# Substitutions in a minibinder against a NUDIX domain protein

The target was a NUDIX domain-containing protein from Actinomycetes.

Target sequence: MEPSKHFGVYAVWRQDGRIVLVRKARGPYVGLLDLPGGSPEPGESELMTLRRELQEECGVELVRVVDSAVFEFQVDRDSFARSIDFTHSGVVSRVEVASDVVEDITAEDARGVVLATAADAGMFSPLVVEALRHFPDLAP

Starting binder sequence: GRFSPAFRRKRRDLQSLFLDGQDVLKDARRAGNRRLSARLEAALEEARVFLQNGEDLRELARVLSRVADVVFEAMRQSPAFREFMALQAR

Structure prediction before any mutation:
């Protein structure tokens, strides 16, 4: 199996007592609920990346980053239980956004937004679990 | 390029789901689940057609949503995903 690495910047916040997640269509977390975010494009700062990803995936404007945590962890199984050698690293940030997400998002907006509750915890990606270790008061 | 970043991202998503959907279709067929197999076949055919020459972002988003719904339903029933969920619960 070939090692792979992915660096990303991600946001976590609550809306009406639920956490804003996205269902993954690609990658080792396909089918799971994951944090909005992604990797910087060439020339982007981490803040620029976070602002862009929140607009693209959730249709919201970033107001401020309240707190951040650097993370790095290994993932040995993808969501098909296939053995992988995957290093997921990056920054997860507690944020404030200018508006609530709208779950009925059109084709041009972010897709797969889920306002997750505790009942959804079995479907959380390893990244969501990691973020809630850093910000346990945000756990739904 | 000639397509927006949003279009390119969603197209990559659809292409990935098409490939993963082929794997879950094999699982559904092996399980004898004829209804799910038929739904997967229809969804994957829709994906295949769009991937050949589709250019409209609204159509892409609708196709992606329909295909994702079927593939994720089938994935949750697959032995591989059930194994993954059991590992996660520990």
């Amino acid at each position: 199996m070939e090692p792979s690495k992915h660096f990303g910047v991600y946001a976590v916040w609550r809306q009406d007592g639920r956490i804003v997640l996205v269902r993954k269509a690609r990658g080792p977390y396909v089918g799971l609920l994951d944090l909005p975010g992604g990797s910087p494009e060439p020339g982007e700062s981490e803040l620029m990346t976070l602002r862009r990803e929140l607009q693209e995936e959730c249709g919201v404007e970033l107001v401020r980053v309240v707190d951040s945590a650097v993370f790095e962890f290994q993932v040995d199984r993808d969501s098909f239980a296939r053995s992988i050698d995957f290093t997921h690293s990056g920054v997860v940030s507690r944020v404030e956004v200018a508006s609530d997400v709208v779950e009925d998002i059109t084709a041009e907006d972010a897709r797969g937004v889920v306002l997750a509750t505790a009942a959804d915890a079995g479907m959380f990606s390893p990244l969501v679990v990691e973020a809630l270790r850093h910000f346990p008061d945000l756990a739904p | 390029g000639r397509f927006s970043p949003a279009f390119r991202r969603k197209r990559r998503d659809l292409q990935s789901l098409f490939l993963d959907g082929q794997d879950v279709l094999k699982d559904a067929r092996r399980a004898g689940n004829r209804r799910l197999s038929a739904r997967l076949e229809a969804a994957l055919e829709e994906a295949r057609v769009f991937l050949q020459n589709g250019e409209d972002l609204r159509e892409l988003a609708r196709v992606l949503s329909r295909v994702a719904d079927v593939v994720f339903e089938a994935m949750r029933q697959s032995p591989a995903f059930r194994e993954f969920m059991a590992l996660q619960a520990r």

All structures and outcomes described here were predicted by computation, and none was measured in an experiment.

## 1. S16E, S65Y, F72E

In the starting binder, S16 on helix 1 lay against target R26. On helix 3, F72 rested on target R23 and G31, while S65 had no consistent partner. For the S16E, S65Y, F72E variant, binding was expected to be far weaker than the starting design's.

The variant could not be placed reliably on the target. Trading an interface ring for a carboxylate, which is costly to strip of water, was a plausible cause, though the other substitutions may have contributed. The starting design remained the incumbent.

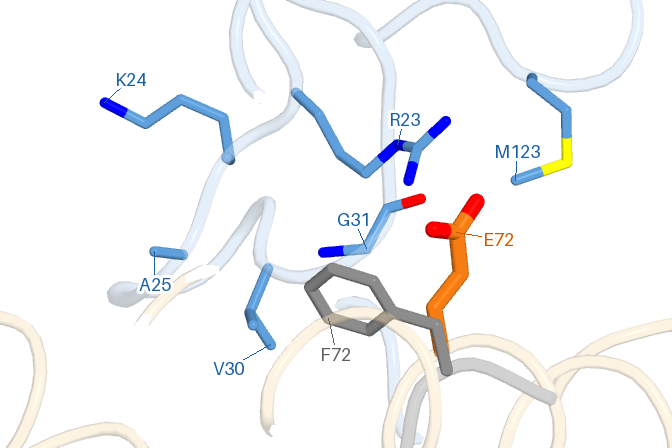
Binder F72E is shown with the old side chain in gray, the new one in orange and target residues, including R23 and G31, in blue. The close-ups each come from a single predicted structure, whose polar contacts are dashed; the text goes by what most predictions agree on, which may be fewer bonds.

## 2. L57F, R58L, A61F

On binder helix 3, R58 leaned on target E108, A61 grazed target A107, and L57 made no lasting contact. Judged against the incumbent, these substitutions conferred diminished predicted binding.

F61 reached target R111, but neither F57 nor L58 held on to the target, and binder R9 switched a salt bridge from target E53 to E41. Losing an arginine beside the acidic E108 may have cost more than the new ring supplied.

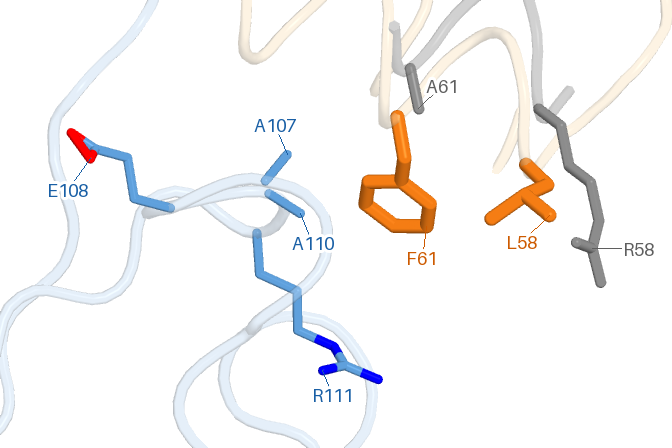
Binder A61F and R58L are shown with target A107, E108, A110 and R111.

## 3. V24Y, Q88L

Binder V24, on helix 1, sat against target F80, and Q88, at the end of helix 4, brushed target F124 and P126. Together, V24Y and Q88L were expected to lower affinity sharply.

No dependable bound arrangement emerged. Tyrosine may have been too bulky for the space beside F80, but this variant could not separate the two substitutions.

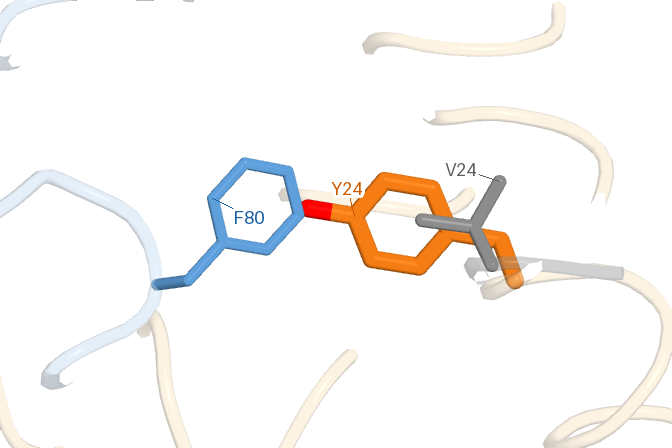
Binder V24Y is shown beside target F80.

## 4. F84Y

On binder helix 4, F84 nestled against target L32 and the loop residues D78, S79 and A81. By the prediction, F84Y probably improved binding.

Y84 touched the same residues, so the contacts did not explain the gain. Tyrosine preserved the ring, and its hydroxyl may have suited a site with a polar rim, although no new hydrogen bond was identified. This variant became the incumbent.

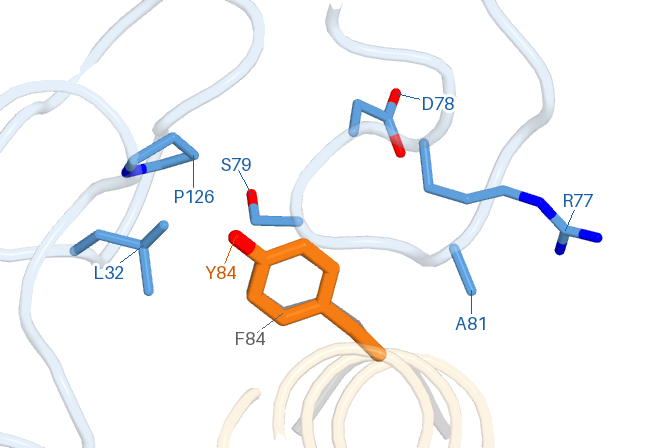
Binder F84Y is shown among target L32, D78, S79 and A81.

## 5. V24Y

Binder V24, still resting on target F80, was now the only residue changed. For the V24Y variant, binding was expected to be much weaker than the incumbent's.

Y24 also met F80, but binder D20 and D23 both lost their salt bridges to target R82. The larger side chain may have disturbed how helix 1 sat against this loop. Since V24Y was damaging alone, it could also have accounted for variant 3.

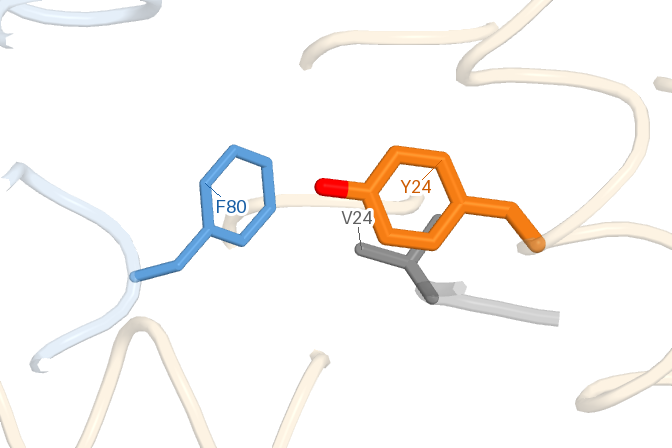
Binder V24Y is drawn with target F80.

## 6. F72D, M75F, Y84L

Binder F72 contacted target R23 and G31, and M75, a turn further along helix 3, spanned target V30, G31, S79 and F80. Binder Y84 lay on target L32, D78, S79 and A81. Judged against the incumbent, the three substitutions conferred greatly diminished binding in the model.

The binder's position became uncertain, leaving no new contacts to interpret. A charge at 72, a rigid ring in place of flexible methionine and a smaller residue at 84 could each have spoiled the fit of this largely nonpolar surface.

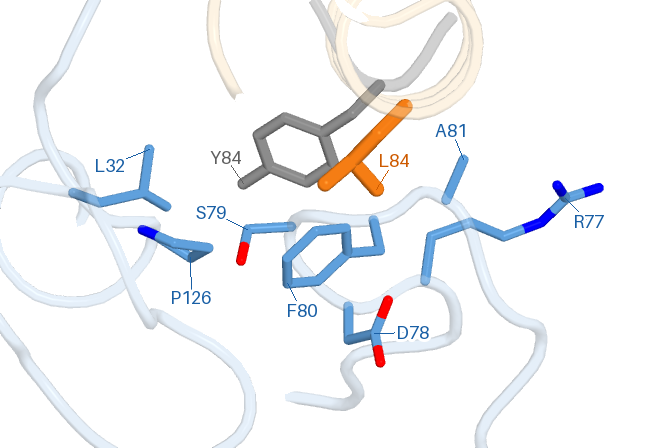
Binder Y84L, overlaid on the earlier design's pose, is shown with target L32, D78, S79 and A81.

## 7. K10F, D13E

On binder helix 1, K10 donated a hydrogen bond to the backbone of target A110, while D13 touched target A25 and formed a salt bridge with R26. K10F with D13E was expected to lower affinity substantially.

F10 only skimmed A110, and E13 kept the A25 contact without the salt bridge. Binder R58 and A61 gained contacts with target A107. The loss of both polar links was the likely cause: a phenyl ring cannot replace lysine's hydrogen bond, and glutamate's extra length may have misplaced its charge.

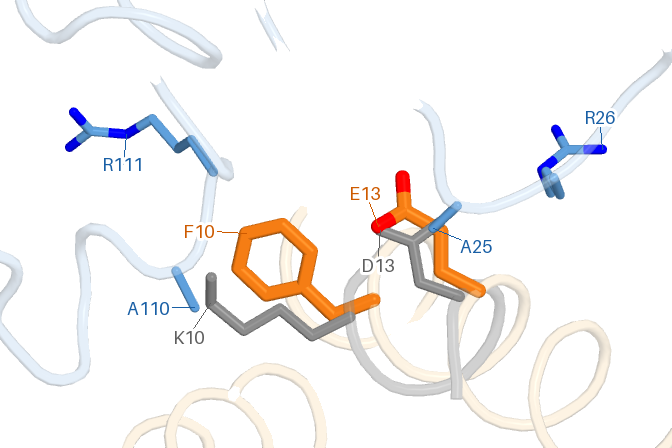
Binder D13E and K10F are shown with target A25, R26, A110 and R111.

## 8. K10E, R12D, L87E

Binder K10 bonded to the target A110 backbone, R12 stood near the like charge of target R26, and L87 on helix 4 lay along target R77. In the model, this set probably impaired binding severely.

E10 formed a salt bridge with target R111, and D12 formed one with R26, while E87 lost hold of the target. Exposed ion pairs often yield little net energy, so these may not have repaid the lost backbone bond and leucine packing.

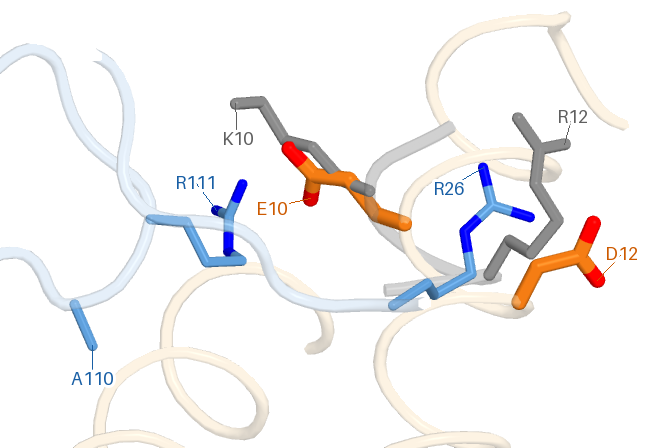
Binder K10E and R12D are drawn with target R26, A110 and R111.

## 9. A61Q, Q88M

In the incumbent, neither A61 on helix 3 nor Q88 on helix 4 touched the target consistently. For the A61Q, Q88M variant, binding was expected to be stronger than the incumbent's.

Q61 reached target E108, whereas M88 found no regular partner. Binder R9 exchanged salt bridges to target E53 and E57 for one to E41, and binder D23 lost its bridge to target R82. The longer side chain at 61 may have helped, but neither substitution was tested alone. Both were carried forward, joining F84Y.

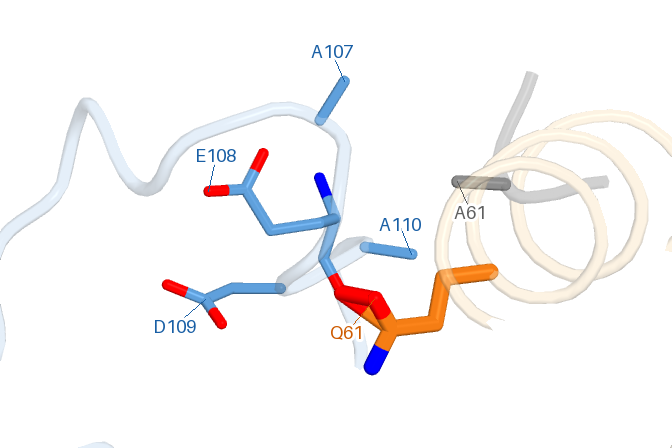
Binder A61Q is shown with target A107, E108, D109 and A110.

## 10. S16Y, D20I, Q61M

Binder S16, D20 and Q61 lay against target R26, F80 and E108, respectively. Judged against the incumbent, their replacements conferred much poorer predicted binding.

Y16 and I20 kept the old partners and each added target V30, while M61 let go of E108. The added packing left the decline unexplained. One possibility was that this face of helix 1 needed small polar residues where it passed the target's R26 loop.

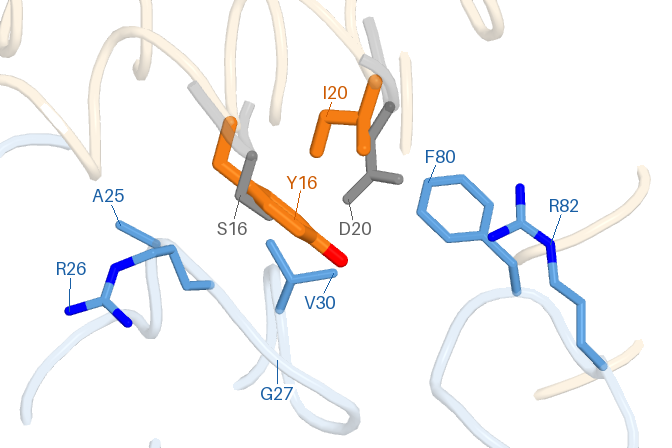
Binder S16Y and D20I are shown near target R26, V30 and F80.

## 11. L17F, R58A, M85A

Binder L17 on helix 1 touched target A25, R58 formed a salt bridge with target E108, and M85 on helix 4 covered target G122. These substitutions were expected to lower affinity by a wide margin.

F17 stayed on A25, but neither alanine maintained a contact. Binder S16 gained a bond to the A25 backbone and binder S65 met E108, while binder R9 and F81 parted from target E41 and S79, respectively. Both truncations plausibly removed useful interactions, and the bulkier F17 may also have shifted helix 1.

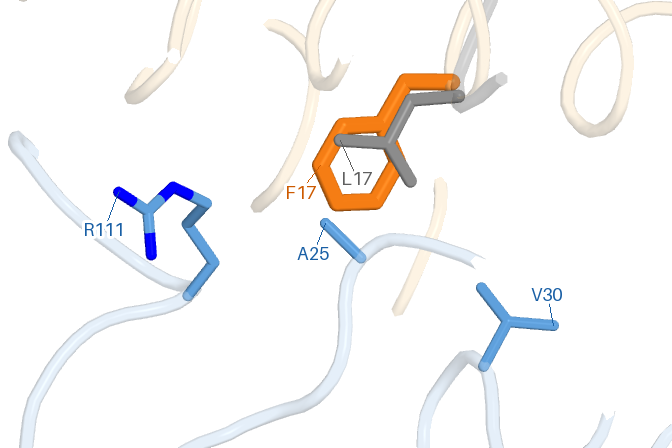
Binder L17F is shown with target A25, V30 and R111.

## 12. D13F, R62Y

Binder D13 rested on target A25 and paired with R26, and R62 on helix 3 touched target A107. According to the prediction, D13F with R62Y probably weakened binding greatly.

The modelled complex was too uncertain to read. As in variant 7, replacing the aspartate that paired with R26 accompanied a large loss. That suggested the salt bridge mattered, although both variants carried a second substitution.

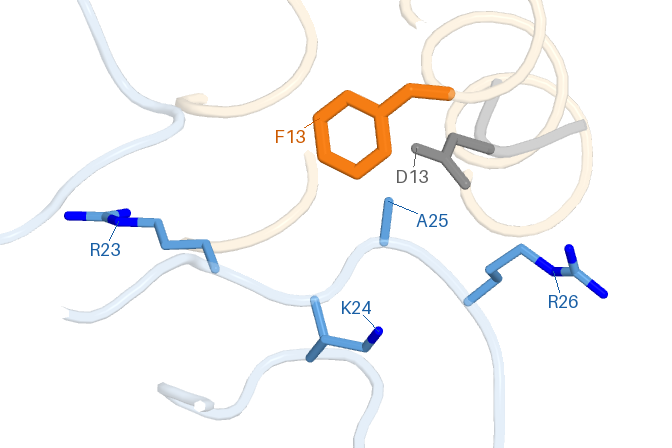
Binder D13F is drawn with target R23, K24, A25 and R26.

## 13. V24L

Binder V24, the neighbour of target F80, was lengthened to leucine. For the V24L variant, binding was expected to be on par with the incumbent's.

L24 made only glancing contact with F80, and binder E83 gained a salt bridge to target R77. The position seemed to tolerate a modestly larger aliphatic residue far more readily than tyrosine. The incumbent kept V24.

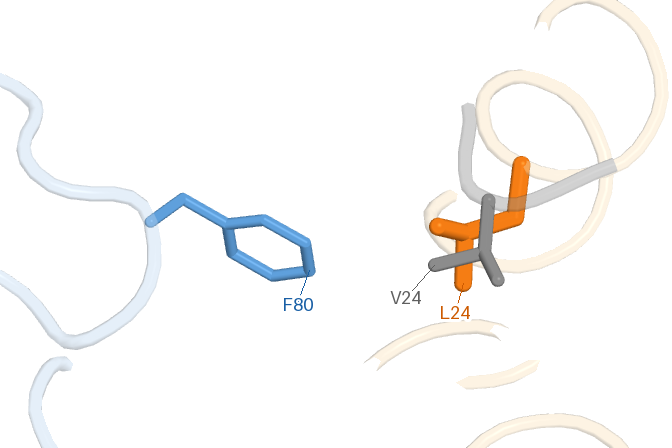
Binder V24L is shown next to target F80.

## 14. Q61E, M75A, E83R

Binder Q61 touched target E108, M75 lay across target V30, G31, S79 and F80, and E83 on helix 4 met target A81. Judged against the incumbent, this combination conferred sharply reduced predicted binding.

No trustworthy placement was found. Alanine could hardly have filled methionine's space between the two target segments. E61 might also have been repelled by target E108, and R83 by target R77, so the cause remained unresolved.

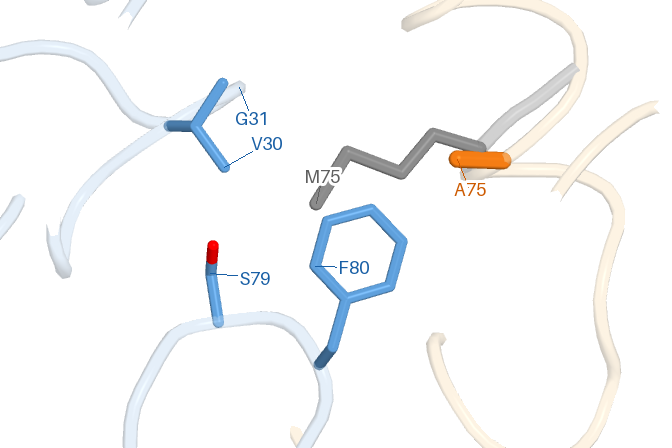
Binder M75A, superimposed on the earlier design's pose, is shown with target V30, G31, S79 and F80.

## 15. Q61E, F72N, F81K

Binder Q61 contacted target E108, F72 covered target R23, A25 and G31, and F81 on helix 4 fitted against target L32, S79 and M123. The three substitutions were expected to lower affinity steeply.

This variant also lacked a well-defined binding position. Losing two rings and introducing a charge beside the nonpolar L32 and M123 likely undermined the central packing, though a contribution from Q61E could not be excluded.

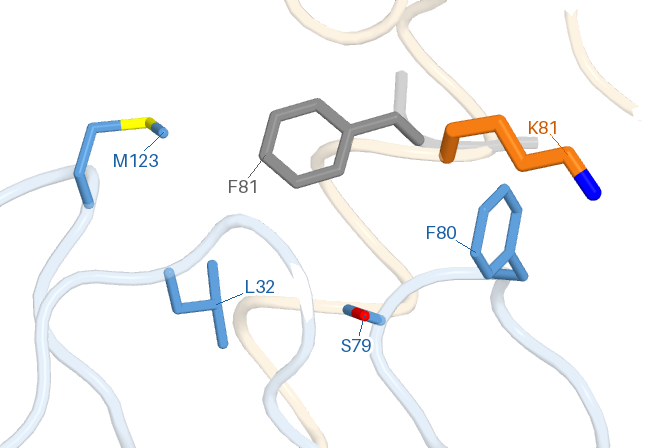
Binder F81K, laid onto the earlier design's pose, is shown with target L32, S79, F80 and M123.

## 16. M75L, Y84L, M85H

Binder M75 linked target V30 and G31 with S79 and F80, Y84 sat on target L32, D78, S79 and A81, and M85 touched target G122. As modelled, these substitutions probably impaired binding heavily.

L75 retained only S79 and F80, L84 touched only target R77, and H85 met L32. Other contacts shifted too, with binder M88 gaining target P126 and binder A80 losing target F80. Hydrophobicity alone seemed insufficient, since leucine reproduced neither methionine's reach nor tyrosine's flat face, but H85 may have shared the blame.

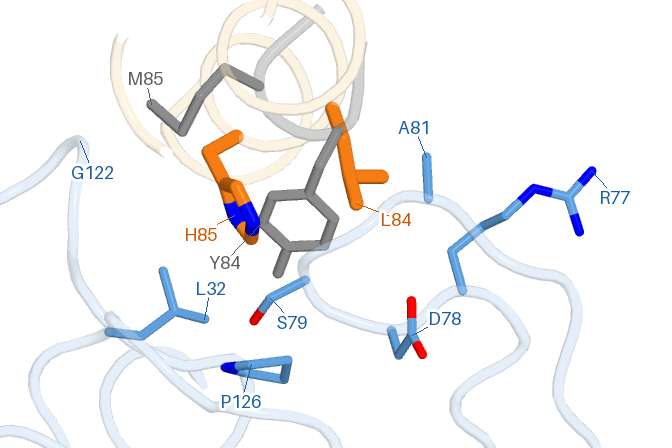
Binder Y84L and M85H are shown among target L32, R77, D78, S79 and G122.

## 17. R12E, L17S, Q61M

Binder R12 lay against target R26 despite their like charges, L17 touched target A25, and Q61 touched target E108. For the R12E, L17S, Q61M variant, binding was expected to be stronger than the incumbent's.

S17 formed a hydrogen bond to the A25 backbone, while E12 and M61 had no persistent partners. Binder K10 gained a salt bridge to target E56, and binder R9 settled against target E41 and R52. Binder D13 and D20 lost their packing with target A25 and F80, respectively.

Relief of repulsion near R26 and the new backbone bond were both plausible reasons, though neither was isolated. Q61M had also appeared in variant 10, which pointed toward S16Y or D20I as the trouble there. All three substitutions entered the new incumbent.

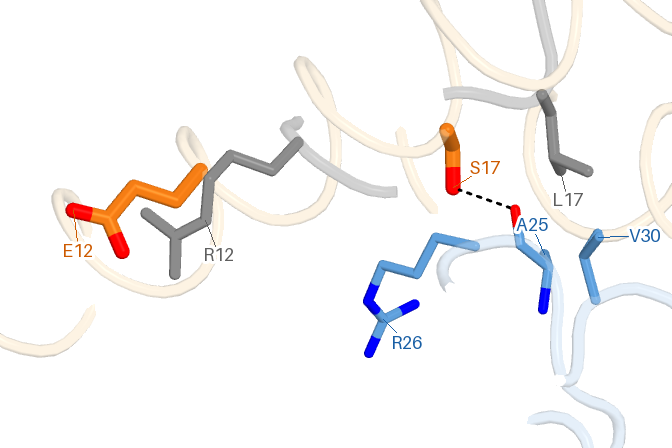
Binder L17S and R12E are drawn with target A25, R26 and V30.

## 18. S65G, M88A

Binder S65 now formed hydrogen bonds to the backbone of target A107 and A110, and M88 lightly brushed target R77. Judged against the incumbent, S65G with M88A conferred no appreciable change in predicted binding.

G65 merely grazed target D109 and A110, and A88 had no stable contact. Neither original side chain appeared essential, perhaps because water could replace the serine's bonds and M88 lay at the edge of the interface. The incumbent was retained.

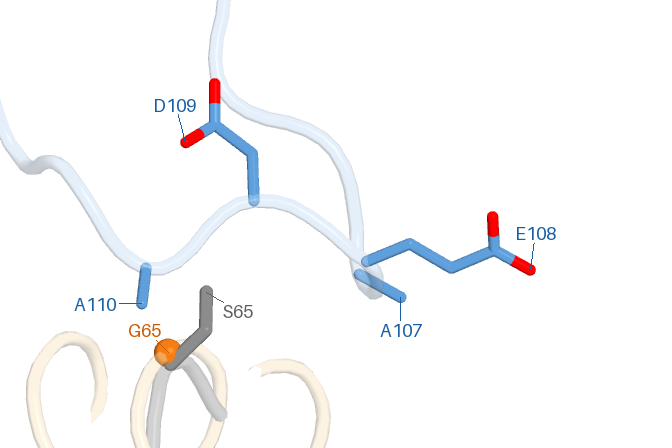
Binder S65G is shown with target A107, E108, D109 and A110.

## The final design and what the target favored

The best design was variant 17, which carried R12E, L17S, A61M, F84Y and Q88M relative to the start. It was predicted to bind far better than the starting design, and its interface was modelled with confidence.

Final binder sequence: GRFSPAFRRKREDLQSSFLDGQDVLKDARRAGNRRLSARLEAALEEARVFLQNGEDLRELMRVLSRVADVVFEAMRQSPAFREYMALMAR

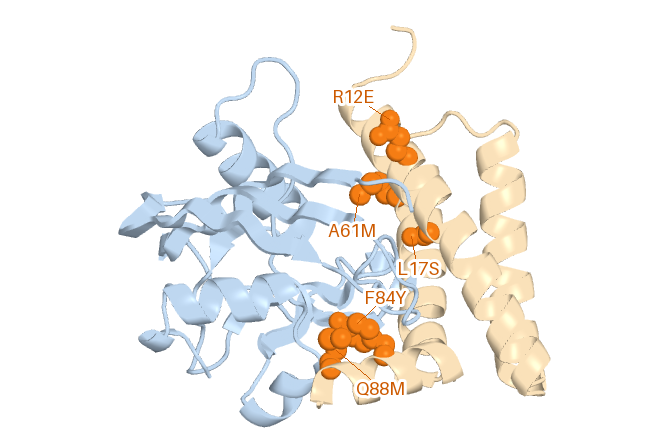
The whole final complex is shown with the target in pale blue, the binder in pale orange and the side chains that differ from the start as orange spheres.

The predictions favored a large, mostly nonpolar patch on binder helices 3 and 4. It comprised an aromatic F72 against target R23 and G31, a long, flexible M75 between target V30 and F80, an aromatic F81 on target L32 and M123, and M85 over target G122. At binder position 84, tyrosine was preferred to phenylalanine, the only gain traced to a single substitution.

On helix 1, they favored polar side chains of suitable length. Binder D13 paired with target R26, the small S16 lay beside that arginine, and S17 and D20 bonded to the backbone of target A25 and G27. Binder R9 and K10 supplied positive charge near target E56, while position 12 ended without it. Binder position 24 suited valine or leucine beside target F80, and positions 65 and 88 appeared tolerant.

The clearest thing to avoid was tyrosine at binder position 24. On the less direct evidence of combined substitutions, the predictions also disfavored replacing D13, adding bulky residues at 16, 17 or 20, removing R58, and shrinking or charging the side chains at 72, 75, 81 and 84.